# Editing a minibinder against a winged helix-turn-helix protein

The surface this binder covers combines exposed hydrophobic side chains with several arginines, spread over helices, loops and neighbouring strands. It belongs to a winged helix-turn-helix domain-containing protein from Gammaproteobacteria. The 87-residue minibinder meets it mainly through its first and third helices.

Target sequence: MSQNSTCAPAAESGPEANIIDTSAPAQRARLLAALRQRAVTTLEARRDLNVFVLGVRIFELRQEGHPIVNRLIPLLDDQGRPHSRVAQYSMQQEVA

Starting binder sequence: SEELKKLFKKVVQAAKEVEAVLQKYKGDEKKRKKKARKILKIVNKYSKPMEELKKIVDNNEPTPTLEQKREILDDLYQDGEEAERAQ

The predicted pose of the binder on its target:
């Protein structure tokens, strides 16, 4: 059974599904949605979210009032080079 | 403090210009050296405001807003260093 990949149209409605949109609002929307689910490193943002200037987008999201915190973690990049201080961003959770 | 705002605007502009290059050459390993050359031109173009902002961030008490500016600056320097190695 062969299936040519046709993206499932019902799963791609909405602005967050528009991964090829490189506008700042689209990048912030994708980044915010990801941060609500998990921590995001610079490598993940570039690879998975098509966000190449993560720090600028984080700065903008913080200006909008989102409580985003930063951690520095050691990581190997895709070429095997070590980086001892990679920024990992996450949403600070508030308990009511 | 208006001087800090002007410097930061220039550094953010540099980061956005680097973003455009990274987006244009996303996944294009055949043009890795061309991408690197373009990034180095941008870093050189903005080297003075980058150095001035670095002095301010390094010479002052770390506050949350200065640390956020340092984050952007550090990313820019790292992209420049990586581009230098790719040439």
């Amino acid at each position: 059974m062969s299936q040519n990949s046709t993206c499932a149209p019902a799963a791609e409605s909405g602005p967050e599904a528009n991964i090829i949109d490189t506008s700042a609002p689209a990048q912030r929307a994708r980044l915010l949605a990801a941060l609500r689910q998990r921590a995001v490193t610079t490598l993940e943002a570039r690879r998975d979210l098509n966000v190449f200037v993560l720090g600028v987008r984080i700065f903008e999201l913080r200006q909008e009032g989102h409580p985003i915190v930063n951690r520095l973690i050691p990581l190997l990049d895709d070429q095997g080079r070590p980086h001892s201080r990679v920024a990992q961003y996450s949403m600070q959770q508030e308990v009511a | 403090s208006e001087e800090l705002k002007k410097l930061f605007k220039k550094v953010v502009q540099a980061a956005k210009e680097v973003e455009a290059v990274l987006q244009k050459y996303k996944g294009d390993e055949k043009k890795r050296k061309k991408k690197a050359r373009k990034i180095l031109k941008i870093v050189n173009k903005y080297s003075k405001p980058m150095e001035e902002l670095k002095k301010i961030v390094d010479n002052n008490e770390p506050t949350p807003t200065l640390e956020q500016k340092r984050e952007i600056l550090d990313d820019l320097y790292q992209d420049g260093e990586e581009a230098e190695r790719a040439q």

All structures here are predicted, and each effect comes from a computed assessment of the interface, not from a measurement. Each trial edits the parent, meaning the best binder so far.

## Trial 1: p.Phe8Thr and p.Lys16Met

Together, p.Phe8Thr and p.Lys16Met are predicted to weaken binding greatly. In the parent's first helix, Phe8 rests against target Phe59, while Lys16 skims target Val56, Arg57 and Glu60. The variant cannot be placed reliably on the target. Losing the aromatic pairing may matter, but its effect cannot be separated from that of losing the lysine.

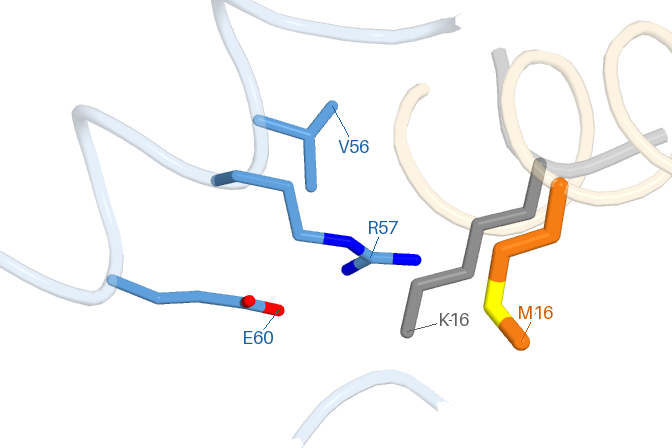
The p.Lys16Met edit, overlaid on the parent's pose, with the old side chain gray, the new one orange, and target Val56, Arg57 and Glu60 blue. Only one of the repeated predictions is pictured each time, with dashes for its possible hydrogen bonds; the discussion ignores those that don't recur across predictions.

## Trial 2: p.Glu19Gly, p.Gln23Lys, p.Gln68Asn and p.Asp74Asn

With p.Glu19Gly, p.Gln23Lys, p.Gln68Asn and p.Asp74Asn, predicted binding is improved, and this variant becomes the parent. Binder Lys23 keeps the glutamine's contacts with target Thr22 and Phe52 and adds a hydrogen bond to Thr22. Glycine at binder position 19 gives up a hydrogen bond to target Gln27 and a salt bridge to target Arg57.

In the binder's third helix, the shorter Asn68 still meets target Phe59 but leaves target Arg62, and position 74 stays unengaged. The gain comes despite lost contacts, and this trial cannot assign it to any one edit.

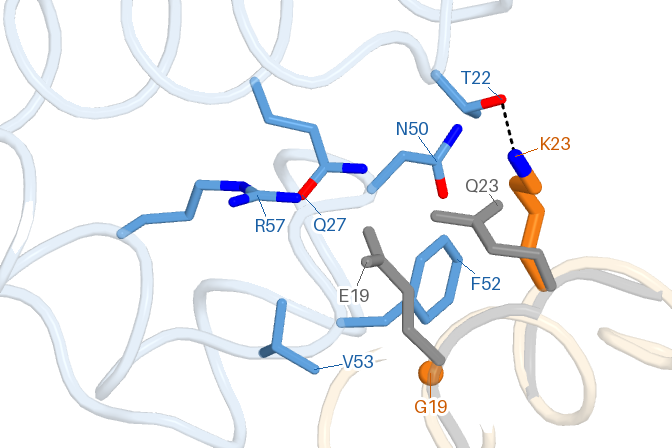
The p.Gln23Lys and p.Glu19Gly edits beside target Thr22, Gln27, Phe52 and Arg57.

## Trial 3: p.Phe8Ile and p.Glu71Met

The variant carrying p.Phe8Ile and p.Glu71Met underperforms in silico. Binder Ile8 loses the phenylalanine's contact with target Phe59. Binder Met71 lies against target Asn70 and Tyr89, whereas the glutamate meets target Ala87. A salt bridge between binder Glu82 and target Arg81 also disappears, so the losses may outweigh the methionine's new packing.

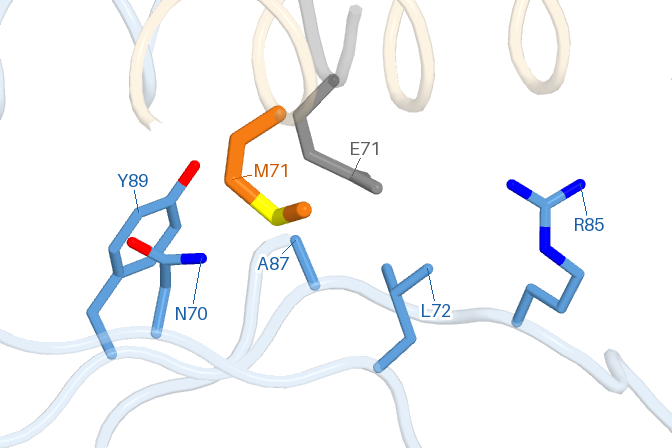
The p.Glu71Met edit near target Asn70, Ala87 and Tyr89.

## Trial 4: p.Asn68Gln

On its own, p.Asn68Gln is expected to reduce affinity sharply. Binder Asn68 sits against target Phe59, and lengthening it by a methylene leaves no dependable model of the complex. The starting design does accommodate glutamine here, so the preference for asparagine seems to depend on the other edits from trial 2.

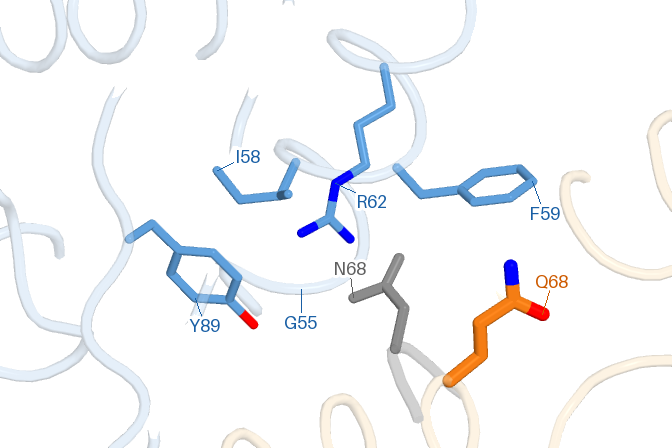
The p.Asn68Gln edit among target Gly55, Phe59 and Arg62.

## Trial 5: p.Phe8Ile and p.Asn74Lys

After p.Phe8Ile and p.Asn74Lys, computed binding goes down steeply, and the binder's placement is uncertain. The ring facing target Phe59 is again removed. Binder Asn74 has no regular partner in the parent, but lysine there adds positive charge, which may suit this arginine-rich surface poorly. Either edit could be responsible.

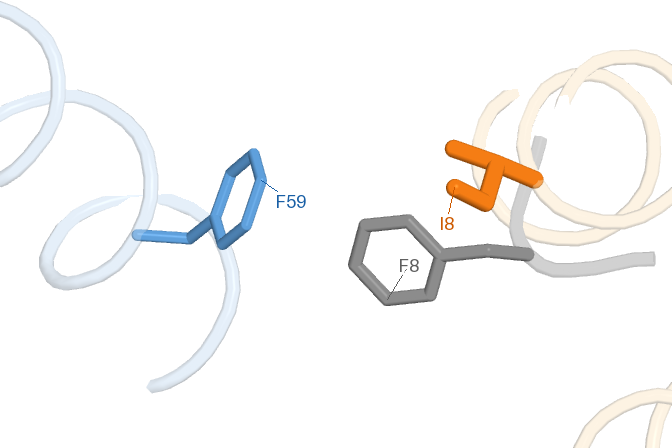
The p.Phe8Ile edit, overlaid on the parent's pose beside target Phe59.

## Trial 6: p.Leu22Gln and p.Asn68Gln

Combining p.Leu22Gln with p.Asn68Gln is predicted to weaken binding severely, with no trustworthy bound arrangement. Binder Leu22 offers target Phe52 a hydrophobic surface, which a polar amide would probably match less well. However, p.Asn68Gln causes a large loss alone, so little can be concluded about the leucine.

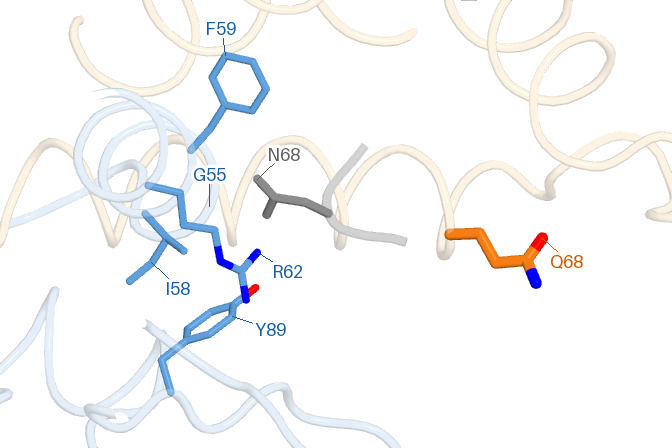
The p.Asn68Gln edit, superimposed on the parent's pose near target Phe59 and Arg62.

## Trial 7: p.Lys16Ala

With p.Lys16Ala, predicted binding is reduced. Binder Lys16 lies near the similarly charged target Arg57, so trimming it should relieve repulsion. Yet alanine makes no lasting contact, the binder shifts, and its Glu82 loses the salt bridge to target Arg81. The long side chain may help seat the first helix, although the contacts do not show how.

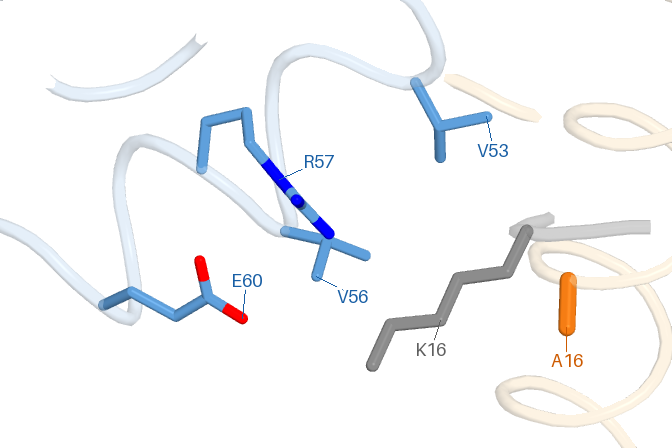
The p.Lys16Ala edit facing target Val53, Val56, Arg57 and Glu60.

## Trial 8: p.Asn68Glu, p.Lys69Gln, p.Asn74Glu and p.Asp79Lys

The third-helix edits p.Asn68Glu, p.Lys69Gln, p.Asn74Glu and p.Asp79Lys are expected to reduce affinity greatly. The resulting model is too uncertain to read, but the parent suggests possible causes. Binder position 68 becomes longer and charged beside target Phe59, and binder Asp79, which forms a salt bridge with target Arg46, has its charge reversed. The parent's Lys69 and Asn74 have no consistent target partners.

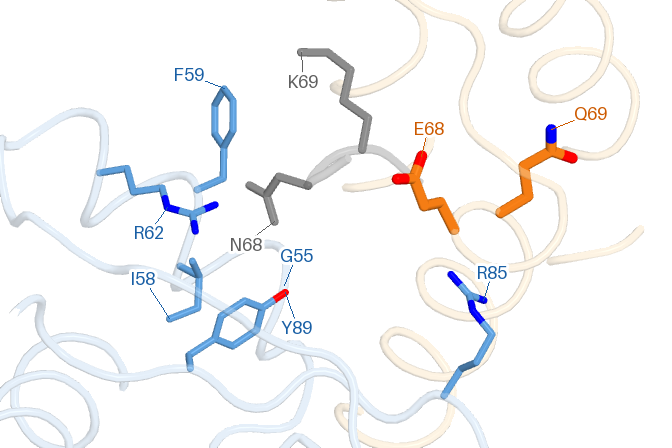
The p.Asn68Glu and p.Lys69Gln edits, overlaid on the parent's pose near target Phe59, Arg62 and Tyr89.

## Trial 9: p.Lys23Glu, p.Asp75Tyr, p.Gln78Glu and p.Asp79Arg

A variant with p.Lys23Glu, p.Asp75Tyr, p.Gln78Glu and p.Asp79Arg underperforms badly in silico and finds no convincing position. Charges are reversed at binder Lys23, which hydrogen-bonds to target Thr22, and at binder Asp79, the partner of target Arg46. Binder Asp75 only grazes target Thr42 and Gly55, where a ring may not fit, and binder Gln78 brushes target His83. Repulsion and crowding are both plausible.

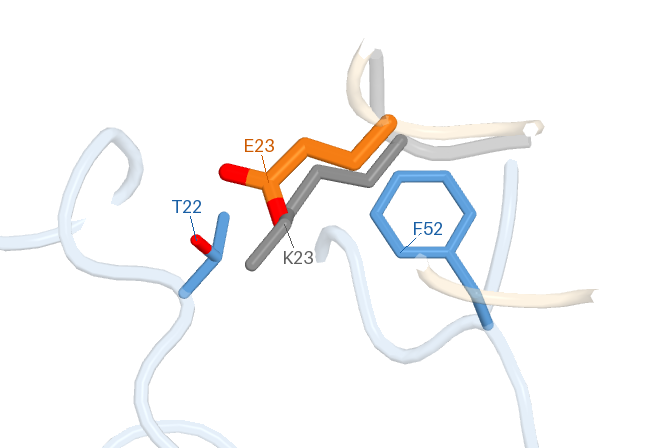
The p.Lys23Glu edit, set on the parent's pose beside target Thr22 and Phe52.

## Trial 10: p.Ala15Met, p.Gly19Val, p.Pro64Tyr and p.Glu82Asp

With p.Ala15Met, p.Gly19Val, p.Pro64Tyr and p.Glu82Asp, computed binding goes far down, and the docking is unreliable. Binder Ala15 and Gly19 sit lightly by target Val53, and binder Pro64 by target Arg62, so larger residues might crowd the interface. Shortening binder Glu82 could also put target Arg81 out of reach. These possibilities cannot be told apart here.

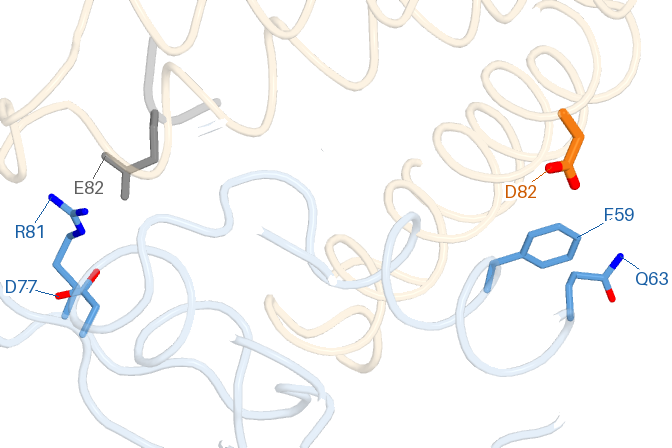
The p.Glu82Asp edit, overlaid on the parent's pose with target Asp77 and Arg81.

## Trial 11: p.Asp79Lys

By itself, p.Asp79Lys is predicted to weaken binding. The salt bridge to target Arg46 gives way to neighbouring positive charges, and binder Glu82 loses its pairing with target Arg81. This supports an acid at binder position 79. The loss is smaller than in trial 8, suggesting that the other edits there add to the damage.

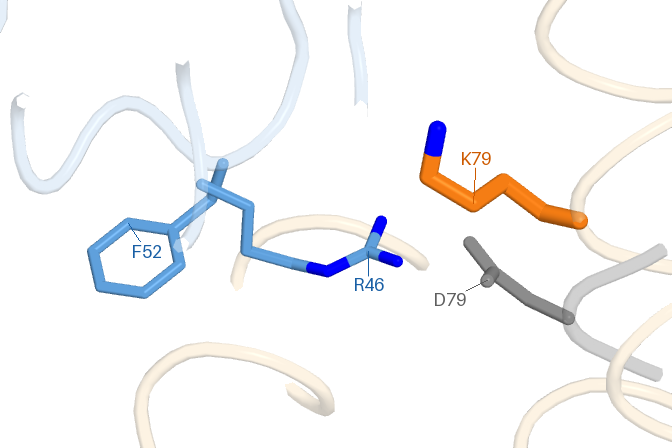
The p.Asp79Lys edit next to target Arg46 and Phe52.

## Trial 12: p.Lys23Val, p.Lys26Ser and p.Pro64Met

Under p.Lys23Val, p.Lys26Ser and p.Pro64Met, predicted binding is reduced. Binder Val23 keeps the lysine's packing but cannot replace its hydrogen bond to target Thr22. In the following binder loop, Lys26 hydrogen-bonds to target Asn50 and the backbone of target Arg46 while lying along target Phe52. Serine, probably too short, retains only a glancing contact with that ring.

Binder Met64 loses the proline's faint contact with target Arg62. A new hydrogen bond from binder Asn68 to the backbone of target Gly55 apparently fails to compensate.

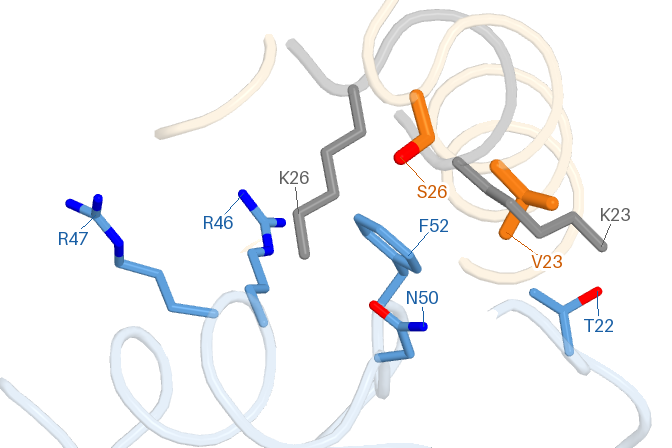
The p.Lys23Val and p.Lys26Ser edits near target Thr22, Arg46, Asn50 and Phe52.

## Trial 13: p.Lys34Glu, p.Lys38Glu and p.Glu71Tyr

Together, p.Lys34Glu, p.Lys38Glu and p.Glu71Tyr are expected to enhance affinity, and all are carried forward. Where binder Glu71 meets only target Ala87, tyrosine spreads across target Asn70, Arg71, Leu72, Ala87 and Tyr89. A broad ring plausibly suits this strand surface. Positions 34 and 38, in the binder's second helix, stay off the interface, but their new negative charge could complement the target's arginines from a distance, so tyrosine cannot take sole credit.

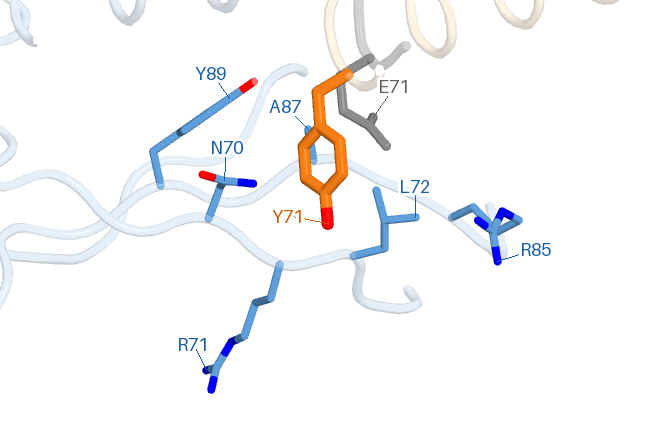
The p.Glu71Tyr edit with target Asn70, Arg71, Leu72, Ala87 and Tyr89.

## Trial 14: p.Glu61Pro

With p.Glu61Pro, computed binding goes up substantially, giving a new parent. Neither residue at this binder loop position holds a contact with the target, and binder Lys23 even loses its interactions with target Thr22. The contacts therefore do not explain the gain. Proline restricts the backbone and might steady the loop leading into the third helix.

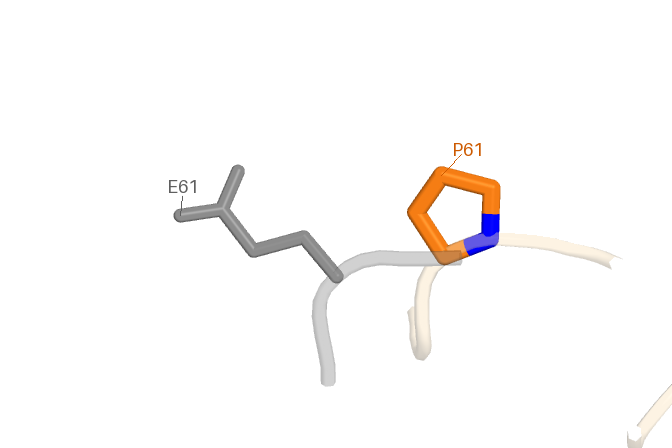
The p.Glu61Pro edit, with no target residue near enough to draw.

## Trial 15: p.Lys23Leu, p.Lys26Glu, p.Glu29Leu and p.Gln78Glu

The combination of p.Lys23Leu, p.Lys26Glu, p.Glu29Leu and p.Gln78Glu is predicted to weaken binding markedly, leaving the binder's position unresolved. The parent's Lys23 touches target Phe52, and its Glu29 forms a salt bridge with target Arg81. Binder Lys26 hydrogen-bonds to target Asn50 and the backbone of target Arg47, and binder Gln78 to the backbone of target Arg85. Glutamate side chains normally cannot donate hydrogen bonds, and leucine cannot pair with a charge, so several polar links probably fail together.

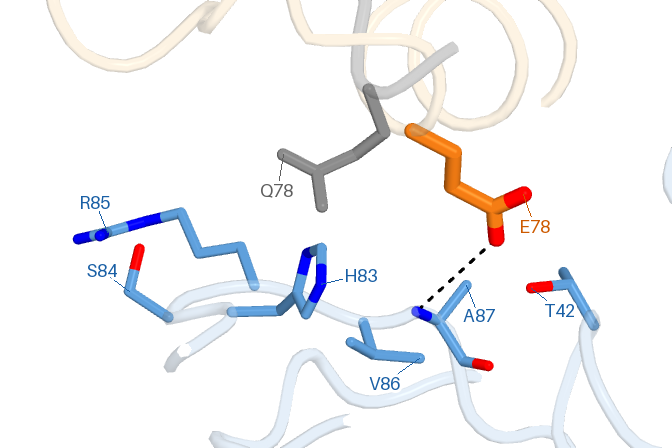
The p.Gln78Glu edit near target His83, Arg85 and Val86.

## Trial 16: p.Asp75Tyr

The single edit p.Asp75Tyr is expected to reduce affinity drastically. Binder Asp75 sits just within reach of target Thr42, Gly55, Ala87 and Tyr89, and no credible complex emerges with tyrosine. The ring may be too large for this space, or the acid itself may matter. Light contact does not necessarily mean spare room.

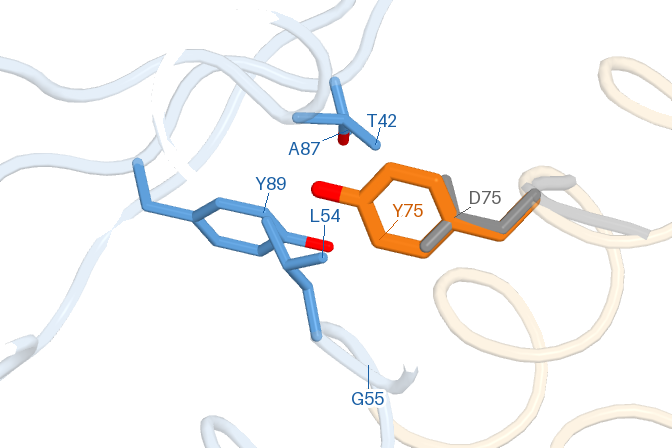
The p.Asp75Tyr edit, superimposed on the parent's pose among target Thr42, Gly55, Ala87 and Tyr89.

## Trial 17: p.Gly19Trp, p.Tyr71Trp and p.Asp75Leu

After p.Gly19Trp, p.Tyr71Trp and p.Asp75Leu, predicted binding is greatly reduced, and the new contacts cannot be read with confidence. Each edit adds bulk: at binder Gly19 by target Phe52 and Val53, at binder Tyr71 on the target's strands, and at binder Asp75 by target Thr42. Crowding or loss of the acid would agree with trial 16, although no edit is isolated.

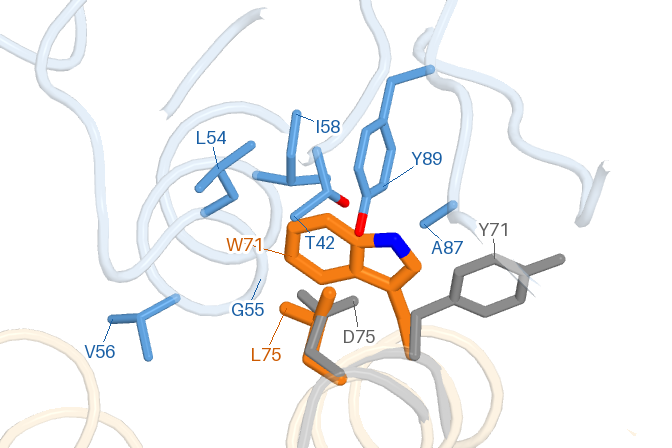
The p.Tyr71Trp and p.Asp75Leu edits, overlaid on the parent's pose near target Thr42, Gly55, Ala87 and Tyr89.

## Trial 18: p.Thr65Leu and p.Gln78Met

The variant with p.Thr65Leu and p.Gln78Met outperforms the parent in silico and replaces it. Binder Leu65 reaches target Phe59, which the threonine does not engage. Binder Met78 exchanges the glutamine's contacts with target Arg85 for packing against target His83 and Val86.

Elsewhere, binder Asp75 gains a hydrogen bond to target Thr42 and binder Glu82 a salt bridge to target Arg81, while binder Glu81 loses its bridge to target Arg85. Added hydrophobic contact is a reasonable explanation, with each edit's share unknown.

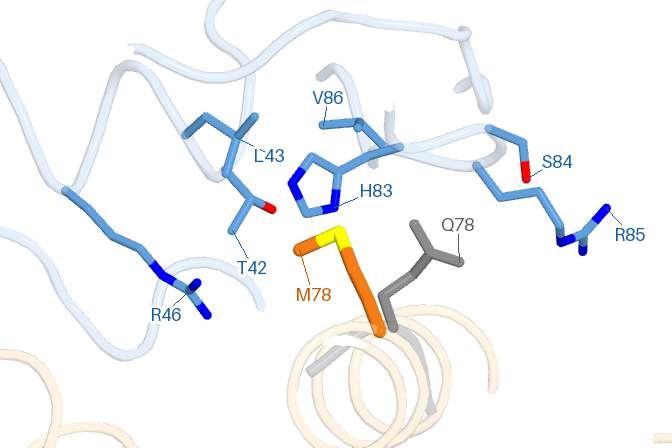
The p.Gln78Met edit beside target His83, Arg85 and Val86.

## Trial 19: p.Gly19Tyr, p.Leu22Gln and p.Asn74Leu

With p.Gly19Tyr, p.Leu22Gln and p.Asn74Leu, computed binding goes down sharply, and the bound geometry is doubtful. In this parent, Leu22 leans on target Arg46, and binder Asn74 hydrogen-bonds to the backbone of target Arg85, which a leucine side chain cannot do. Tyrosine at binder position 19 may also crowd target Phe52 and Val53. Any of the edits could contribute.

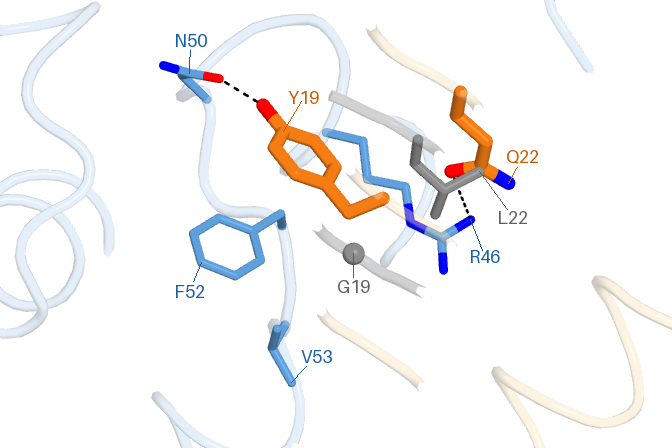
The p.Gly19Tyr and p.Leu22Gln edits near target Arg46, Asn50, Phe52 and Val53.

## The final design

The best design comes from trial 18, and its predicted binding is greatly improved over the start. It carries p.Glu19Gly, p.Gln23Lys, p.Lys34Glu, p.Lys38Glu, p.Glu61Pro, p.Thr65Leu, p.Gln68Asn, p.Glu71Tyr, p.Asp74Asn and p.Gln78Met, and its interface is modelled with confidence.

Final binder sequence: SEELKKLFKKVVQAAKEVGAVLKKYKGDEKKRKEKAREILKIVNKYSKPMEELKKIVDNNPPTPLLENKRYILNDLYMDGEEAERAQ

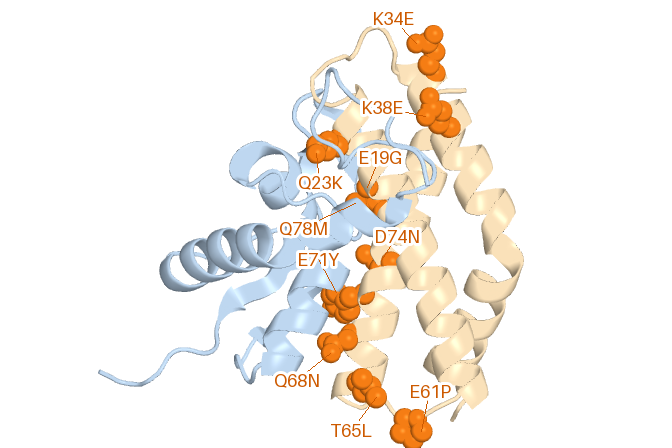
The final complex, with the target pale blue, the binder pale orange, and side chains that differ from the start as orange spheres.

## What this target wants from a binder

The predictions favor hydrophobic and aromatic cover on the target's helical and strand surfaces. Binder Phe8 and Leu65 meet target Phe59, binder Val12 and Ile72 meet target Val56, and binder Tyr71 and Met78 lie on the strands.

They also favor well-placed polar partners. Binder Asp79 pairs with target Arg46, binder Glu29 and Glu82 with target Arg81, and binder Asp75 with target Thr42, while binder Lys26 and Asn74 hydrogen-bond to the target's backbone. Single edits give the clearest support to the binder's Lys16, Pro61, Asn68, Asp75 and Asp79. The remaining preferences rest on grouped edits or modelled contacts.

The predictions argue against a positive charge at binder position 79, a bulky replacement at 75, a longer side chain at 68 in this background, and trimming Lys16 to alanine. Less certainly, they also disfavor removing the binder's Phe8 ring, replacing its Lys26 or enlarging its Gly19.